# Antibody designs against a bacterial plasmid stabilization protein

The target was a bacterial plasmid stabilization system protein. The site combined its N-terminal strand with an adjoining helical surface, where exposed hydrophobic side chains lay beside lysines.

Target sequence: MYQVIVLPKALKDLSNLDKSIAKRVTDKLMWLSDKIETINPLALKSNLSGFYKLKIGGYRALYDIDHIKKIIYVHKIGHRKEIYKY

Starting antibody Fv, heavy and light chains: VH: QVQLQQSGAELVKPGASVKISCKASGVTFKYYYINWVKQRPGKGLEWIGQILIDSGSTNYNGKFKGKATLTADKSSSTAYMQLSSLSSEDSAVYFCARLLYIINRQNGIYWGQGTSVTVSS VL: DIQMTQTTSSLSASLGDRVTISCRASQDIYGYLNWYQQKPDGTVKLLIYYATYLNSGVPSRFSGSGSGTDYSLTISNLEQEDIATYFCQQADWGLSTFGGGTKLEIK

Co-folded model of the target and the binder:
């Protein structure tokens, strides 16, 4: 089971979400920590190469993985239409 | 293993200030929040605020704005809390802690040993 | 602000007993609740996070339950080392609030 670290930007993103949505995101991150070794993560391309996305309804969490330390780093959380923008 | 080591007990006079420290070891400093908690004798725990050591970013309980100031020294992995205009109500044990409700089951949440502050004439 | 209430301030039980400590929030906290153990020497440990998850190294006789505004910590098969004060904490991504604590003594 991997450790999930919510990085400062993602923590701020969570704090700004409606609490019911934040709970859904939290629950899906708990699921990811348990299942990451058994699933095929959805890789991103181009300027986001090396990152993955987690789908939570209309929301996304962008993350990367340290498989040696068994850590998932969550970088950003937002609506699917907004999360890939700089 | 994460360890939080706090500075020693303080005996101070009313109206003075005190600064207590919390040194973290065994943690990747970059993504590390330190929380501060007050416990008066026979009372429960009160959350004071938190600081991200990497950036110095803070979030305070409104009750402690103006009373507590949180700072950090990234190079030494040390967080500080300054308490100003001390009164008898400030006599308490102060803990630093990594209090995260975040999905970090493997690292857990770690508490320092506490720093006793006694305000007396 | 969210208030956390532990109505039982002190509790006595016998070794081997099963006890339940309650915590009520003033509003829905969506499972963002932790349980802590403070030993008589003042040291504090996390027991349960996100209402139901057992922290690493905590004995399985500890369990958390609840949702919405009502949460509980259950200790089965009490042992001498369980003499402590137990605090709940509402801890979401913003402000945090502790309950008043429940002191557990073994008779």
């Amino acid at each position: 089971m991997y450790q999930v670290i919510v990085l400062p930007k993602a923590l701020k993103d969570l704090s700004n979400l409606d609490k019911s949505i934040a709970k859904r995101v939290t629950d899906k991150l708990m699921w990811l920590s348990d299942k990451i070794e058994t699933i095929n993560p959805l890789a991103l391309k181009s300027n986001l190469s090396g990152f993955y996305k987690l789908k939570i309804g209309g929301y996304r969490a962008l993350y990367d993985i340290d498989h040696i330390k068994k850590i998932i780093y969550v970088h950003k959380i937002g609506h699917r239409k907004e999360i890939y923008k700089y | 293993q994460v360890q939080l080591q706090q500075s020693g007990a303080e005996l101070v006079k009313p109206g003075a200030s005190v600064k207590i420290s919390c040194k973290a070891s065994g943690v990747t400093f970059k993504y590390y929040y330190i929380n501060w908690v007050k416990q008066r004798p026979g009372k429960g725990l009160e959350w004071i605020g938190q600081i991200l050591i990497d950036s110095g970013s803070t979030n305070y309980n409104g009750k402690f704005k103006g009373k507590a100031t949180l700072t950090a020294d990234k190079s030494s992995s040390t967080a500080y809390m300054q308490l100003s205009s001390l009164s008898s109500e400030d006599s308490a044990v102060y803990f630093c802690a990594r209090l995260l409700y975040i999905i970090n089951r493997q690292n857990g949440i770690y508490w320092g040993q506490g720093t006793s502050v006694t305000v007396s004439s | 602000d969210i208030q956390m209430t532990q109505t039982t301030s002190s509790l006595s039980a016998s070794l081997g007993d099963r006890v339940t400590i309650s915590c009520r929030a003033s509003q829905d906290i969506y499972g963002y609740l932790n349980w802590y153990q403070q030993k008589p020497d003042g040291t504090v440990k996390l027991l349960i996070y996100y209402a139901t998850y057992l922290n690493s190294g905590v004995p399985s006789r500890f369990s958390g339950s609840g949702s919405g505004t009502d949460y509980s910590l259950t200790i089965s098969n009490l042992e001498q080392e369980d003499i402590a004060t137990y605090f709940c904490q509402q801890a979401d991504w913003g402000l945090s609030t502790f309950g008043g604590g429940t002191k557990l003594e073994i008779k």

Numbering runs sequentially along each chain. Initially, heavy CDR-H3 reached target M1, Q3 and V4 and placed I103 against target T26, L29 and M30, while the light chain covered the helical surface from target L11 to M30. All structures and binding outcomes here were computed, and none was measured.

## Design 1

Two light-chain replacements, Y to F at position 50 and D to Y at position 92, ranked worse than the starting sequence. Light Y50 had hydrogen-bonded to target D27 and packed against T26 and M30, whereas F50 held no stable contact. Light Y92 gave up the salt bridge to target K19 and only grazed L11. The antibody shifted, suggesting that one or both polar contacts had helped position it.

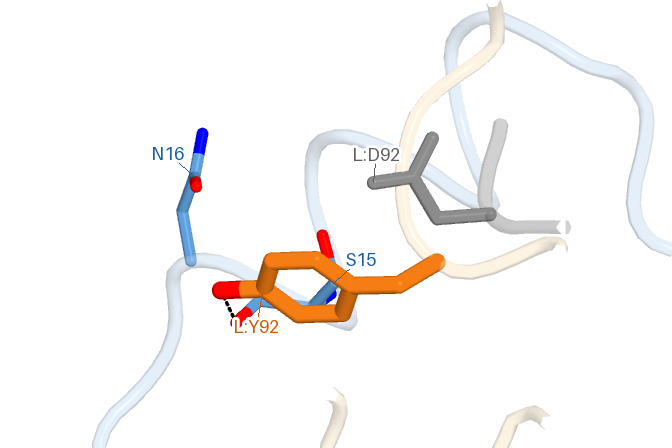
Light D to Y at position 92 near target S15 and N16, with the old binder overlaid on the new pose (old side chain gray, new orange, target blue). Only one of the repeated predictions is pictured each time, with dashes for its possible hydrogen bonds; the discussion ignores those that don't recur across predictions.

## Design 2

Light G to D at position 31, with light W to F at position 93, was predicted to improve binding. In CDR-L1, D31 formed a salt bridge to target K23 where glycine had made no lasting contact. The smaller light F93 let go of target A22 but still covered L11, L14 and S15. Heavy Y101 also gained a backbone hydrogen bond to target V6. Either replacement could have been responsible, and both entered the parent sequence.

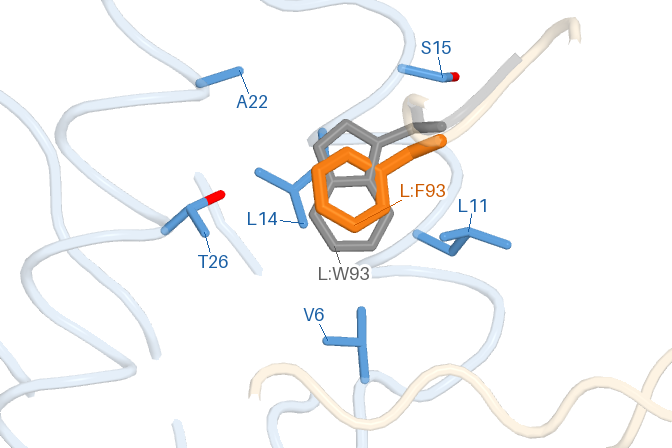
Light W to F at position 93, with target V6, L11, L14, S15, A22 and T26.

## Design 3

Heavy N to D at position 107, light Y to F at position 32 and light T to N at position 52 left the ranking about the same. Light F32 lost the tyrosine's hydrogen bonds to target A22, K23 and T26 but still packed against them, so the ring perhaps mattered more than its hydroxyl. The other positions contributed little direct contact. The parent sequence was retained.

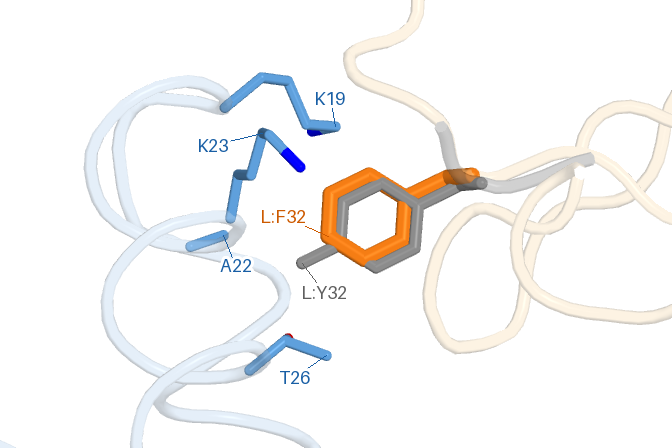
Light Y to F at position 32, with target K19, A22, K23 and T26.

## Design 4

The model found binding far less likely after heavy N to D at position 104, light Y to T at position 32 and light Y to F at position 50. No reliable pose emerged. In the parent sequence, heavy N104 had hydrogen-bonded to the target Y2 backbone, light Y50 to target K23 and D27, and light Y32 had lain against the helix. Removing hydrogen-bond donors and a ring together may have cost too much.

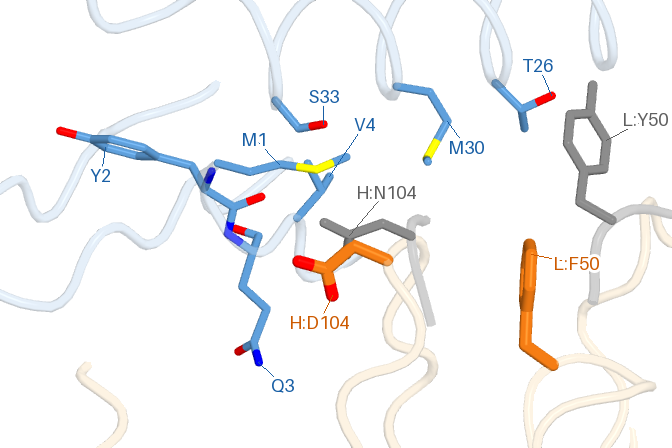
Heavy N to D at position 104 and light Y to F at position 50, with target M1, Y2, Q3, V4, T26, M30 and S33.

## Design 5

Heavy L to Y at position 100 and light D to E at position 31 were expected to hurt binding. The bulkier heavy Y100 lost leucine's contact with target I5. Light E31 preserved the salt bridge to target K23, but light Y32 no longer packed against that lysine and light Y50 lost its hydrogen bond to it. The longer acid may have held K23 differently.

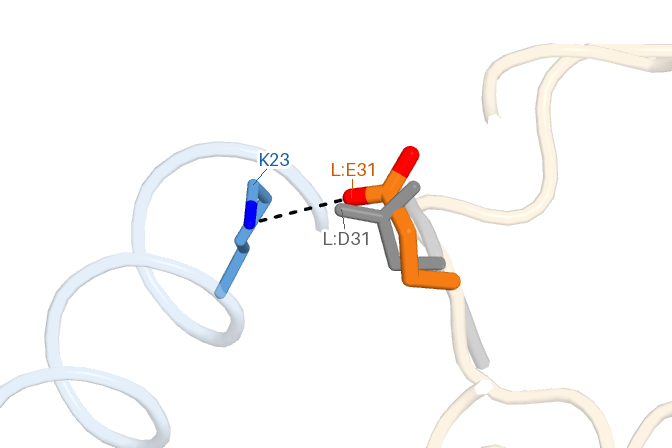
Light D to E at position 31, with target K23.

## Design 6

With light Y to W at position 30 and light F to I at position 93, the design ranked far worse. Light W30 still met target K19, S20 and K23, and light I93 still met L11, L14 and S15, so local contacts offered little explanation. Farther away, heavy Y101 lost its backbone bond to target V6, hinting that the altered shapes disturbed the wider fit.

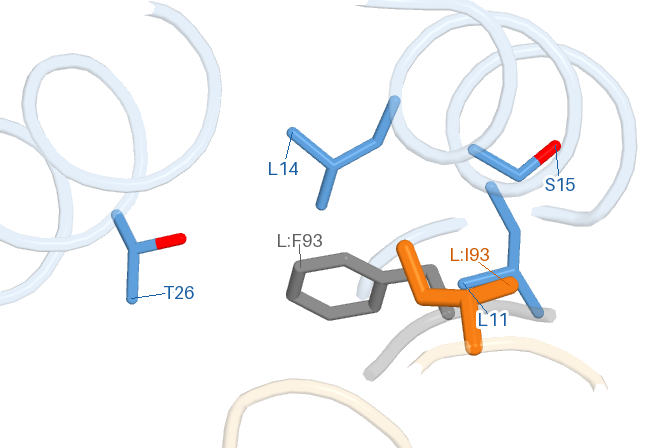
Light F to I at position 93, with target L11, L14, S15 and T26.

## Design 7

Heavy L to F at position 52, heavy L to N at position 100 and light Y to N at position 30 were predicted to impair binding severely. Heavy F52 reached target L7 as well as P8, but the polar heavy N100 only brushed I5 and its neighbours. Light N30 scarcely reached target K19 and K23, where the ring had packed. The pose moved, plausibly through loss of nonpolar surface.

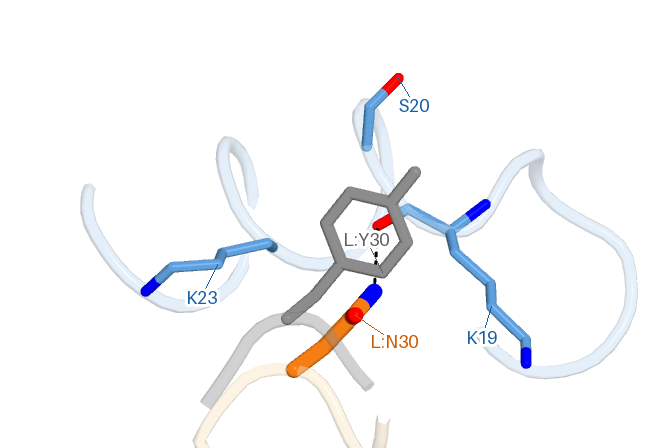
Light Y to N at position 30, with target K19, S20 and K23.

## Design 8

Heavy I to V at position 53, heavy N to D at position 107 and light Y to K at position 53 made binding more likely, by the model. Light K53 lay against target M30 as tyrosine had, presumably through its aliphatic stem. Neither heavy position made substantial contact, and heavy L100 actually lost target I5, so the contacts did not explain the gain. All three joined the parent sequence.

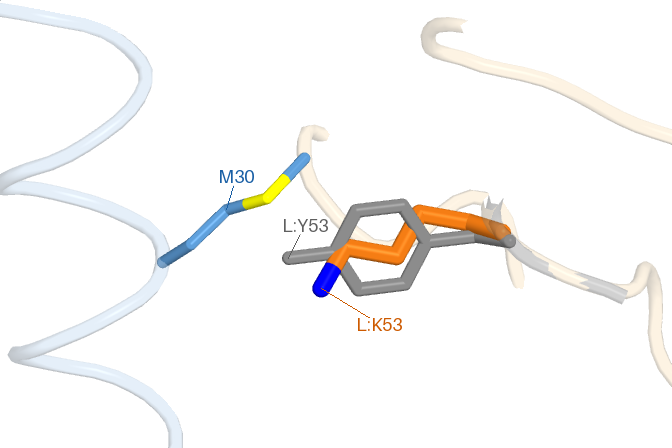
Light Y to K at position 53, with target M30.

## Design 9

A far worse ranking followed heavy F to Y at position 29, heavy N to E at position 104 and light Y to L at position 32. Heavy residue 29 moved from target I5, L7 and Y73 to Q3 and I71. Heavy E104, unable to donate hydrogen bonds as asparagine had, lost the target Y2 and V4 backbone, while light L32 only skimmed target T26. The pose shifted, and heavy Y101 and I103 lost their backbone pairing with the target strand.

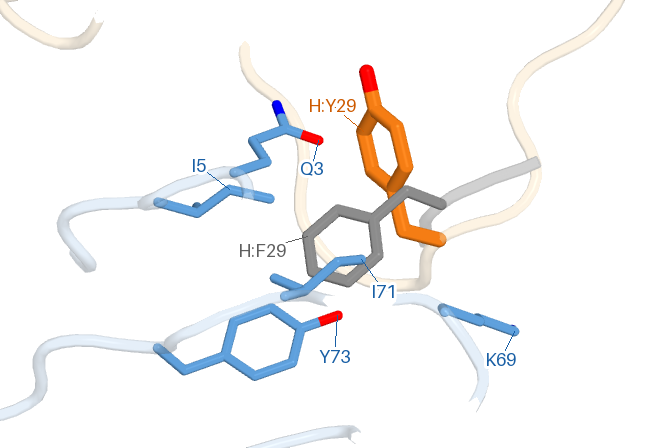
Heavy F to Y at position 29 near target Q3, I5, K69, I71 and Y73, with the old binder overlaid on the new pose.

## Design 10

Heavy Q to G at position 106, together with light Y to F at position 32, was expected to help binding. Light F32 gave up the hydroxyl's bonds but packed against target K19 as well as A22, K23 and T26. Heavy position 106 had no persistent contact either way, though glycine may have eased the loop's conformation. Since F32 had also appeared in the neutral design 3, it could not take sole credit. Both passed into the parent sequence.

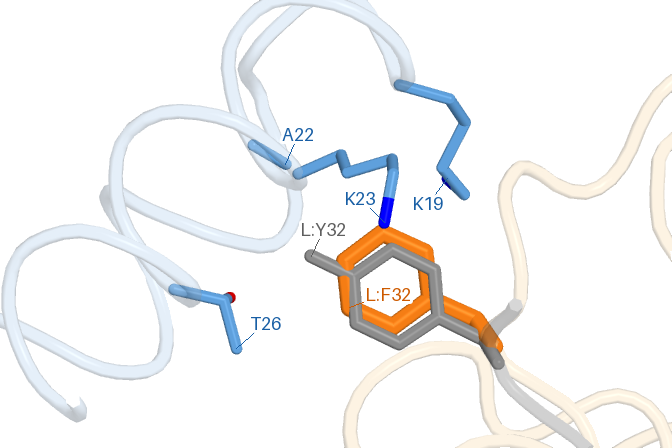
Light Y to F at position 32, with target K19, A22, K23 and T26.

## Design 11

Two heavy-chain replacements, L to F at position 52 and Y to W at position 101, ranked far worse. Heavy F52 kept target P8. Heavy W101 retained target L11 but lost both the packing and the backbone bond to V6, and heavy F29 came off target L7 and Y73. The indole may have been too large to sit beside the strand.

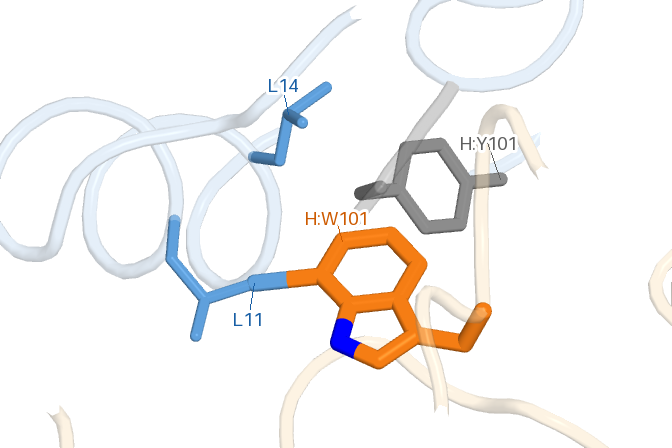
Heavy Y to W at position 101 near target L11 and L14, with the old binder overlaid on the new pose.

## Design 12

Binding was less likely, by the model, with heavy L to I at position 52 and heavy R to E at position 105. The β-branched heavy I52 lost leucine's contact with target P8. Heavy E105 kept arginine's packing against target Q3 and added a hydrogen bond, which apparently could not offset the lost packing or the charge reversal.

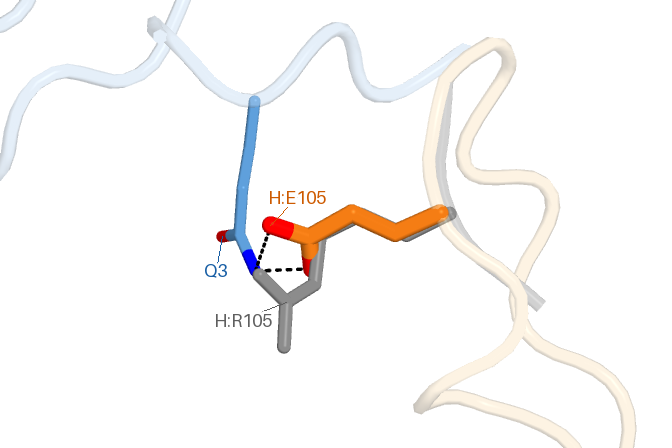
Heavy R to E at position 105, with target Q3.

## Design 13

Heavy F to S at position 29, I to L at position 103 and R to L at position 105 were predicted to impair binding greatly. The small heavy S29 gave up the ring's packing against target L7 and Y73, and heavy L105 hardly reached target Q3. Heavy L103 met the same hydrophobic patch as isoleucine but lost the backbone bond to target V4, as did heavy Y101 to V6. Side-chain packing seemed a poor substitute for strand pairing.

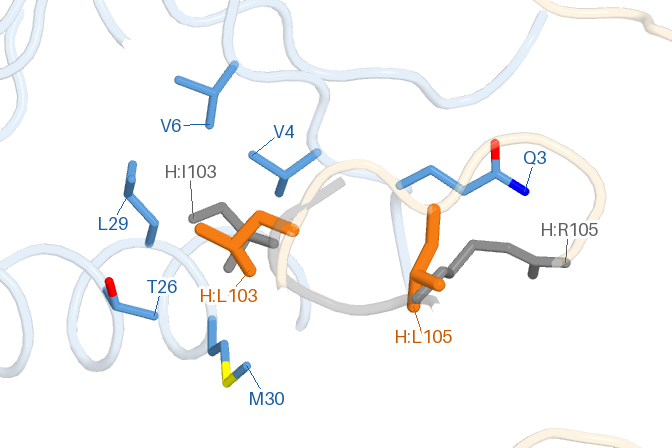
Heavy I to L at position 103 and R to L at position 105, with target Q3, V4, V6, T26, L29 and M30.

## Design 14

Heavy L to Y at position 100 and light Y to G at position 30 ranked worse. As in design 5, heavy Y100 failed to hold target I5. Light G30 left no side chain to cover target K19, S20 and K23, probably sacrificing useful packing along the lysine stems.

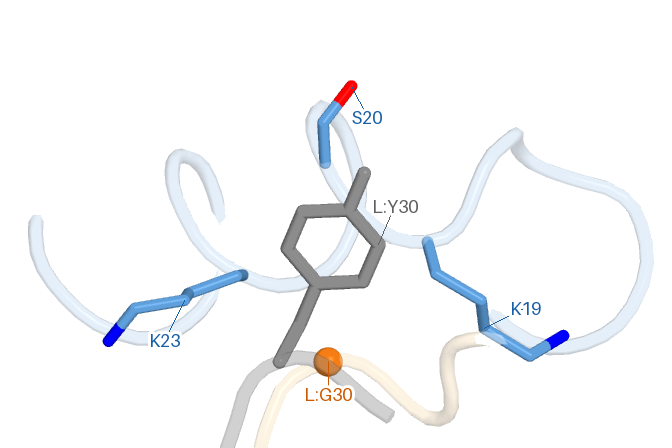
Light Y to G at position 30, with target K19, S20 and K23.

## Design 15

Predicted binding was essentially unchanged by heavy R to S at position 105 and light K to R at position 53. Light R53, another long cation, maintained the contact with target M30. Heavy S105 largely gave up target Q3, suggesting that arginine's packing there was dispensable. Neither replacement was kept.

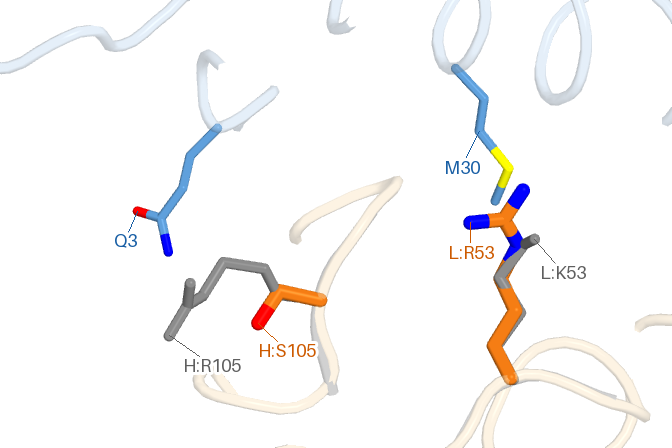
Light K to R at position 53 and heavy R to S at position 105, with target Q3 and M30.

## Design 16

Heavy Y to L at position 101 and heavy I to L at position 102 were expected to hurt binding. Heavy L101 preserved the backbone bond to target V6 and the packing against V6 and L11, while heavy L102 settled closer to target Q3 and I5. However, heavy L100 lost target I5 and heavy I103 lost M30, so the loop may have traded better contacts for poorer ones.

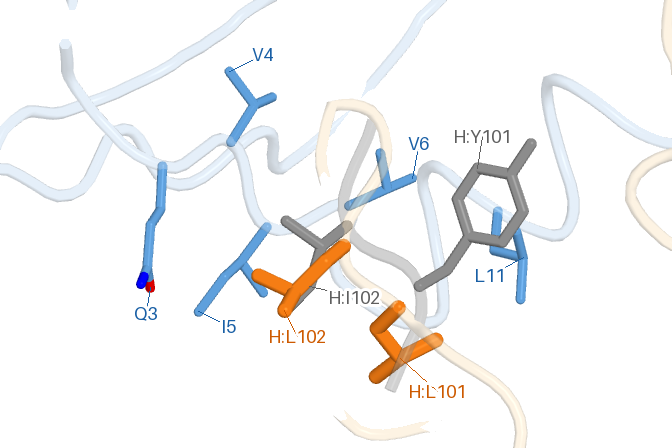
Heavy Y to L at position 101 and I to L at position 102, with target Q3, V4, I5, V6 and L11.

## Design 17

Heavy N to T at position 104, with light D to W at position 31, ranked far worse. Heavy T104 packed against target V4, M30 and S33 and kept the V4 backbone bond, but lost asparagine's bonds to Y2 and S33. Light W31 exchanged the salt bridge to target K23 for packing, and light Y50 lost its bond to that lysine. Nonpolar contact seemed unable to replace these polar interactions.

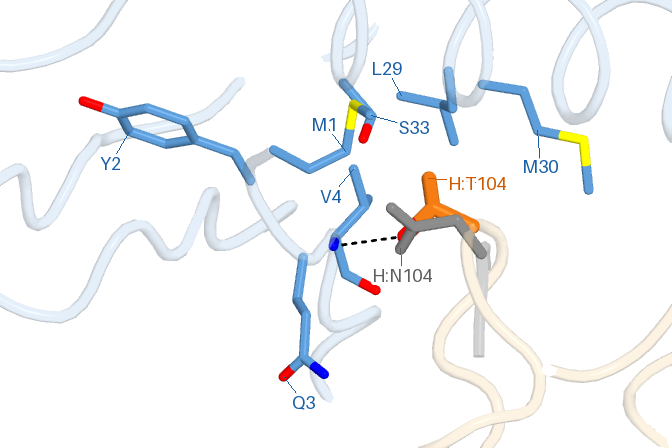
Heavy N to T at position 104, with target M1, Y2, Q3, V4, L29, M30 and S33.

## What this target wants from a binder

Design 10 was the best overall, ranking far better than the start with a confidently predicted interface. It carried heavy V53, G106 and D107 and light D31, F32, K53 and F93.

Final sequence: VH: QVQLQQSGAELVKPGASVKISCKASGVTFKYYYINWVKQRPGKGLEWIGQILVDSGSTNYNGKFKGKATLTADKSSSTAYMQLSSLSSEDSAVYFCARLLYIINRGDGIYWGQGTSVTVSS VL: DIQMTQTTSSLSASLGDRVTISCRASQDIYDFLNWYQQKPDGTVKLLIYYATKLNSGVPSRFSGSGSGTDYSLTISNLEQEDIATYFCQQADFGLSTFGGGTKLEIK

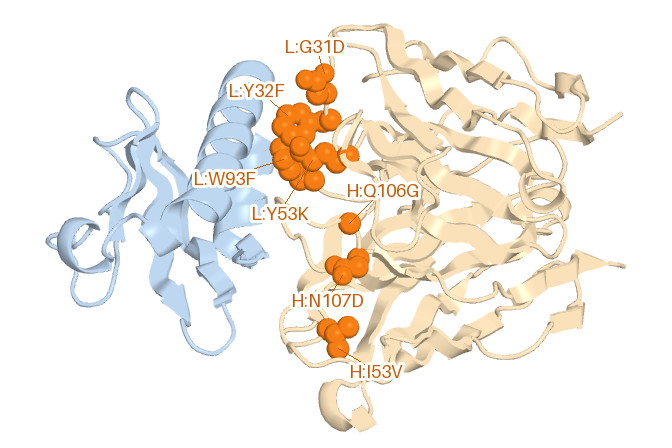
The whole final complex, with the target pale blue, the binder pale orange and side chains differing from the start as orange spheres.

Replacements always came in groups, so individual preferences remain inferences. The predictions favored a CDR-H3 paired with the target's N-terminal strand: heavy Y101 and I103 bonded to the V6 and V4 backbone, I103 covered the patch around target L29 and M30, and the N104 amide bonded to target Y2, V4 and S33. Nonpolar heavy F29, L52 and L100 flanked this, against target L7 and Y73, P8, and I5 respectively.

On the helical surface, the model favored light-chain aspartates at 31 and 92 for target K23 and K19, rings at light 30 and 32 along those lysines, and light Y50 with its hydroxyl toward target K23 and D27. Light F93 suited target L11 and L14, and either long cation at light 53 suited target M30.

The predictions argued against losing the strand pairing, replacing heavy N104, removing those light-chain acids or rings, or adding bulk at heavy 52, 100 or 101 or at light 30.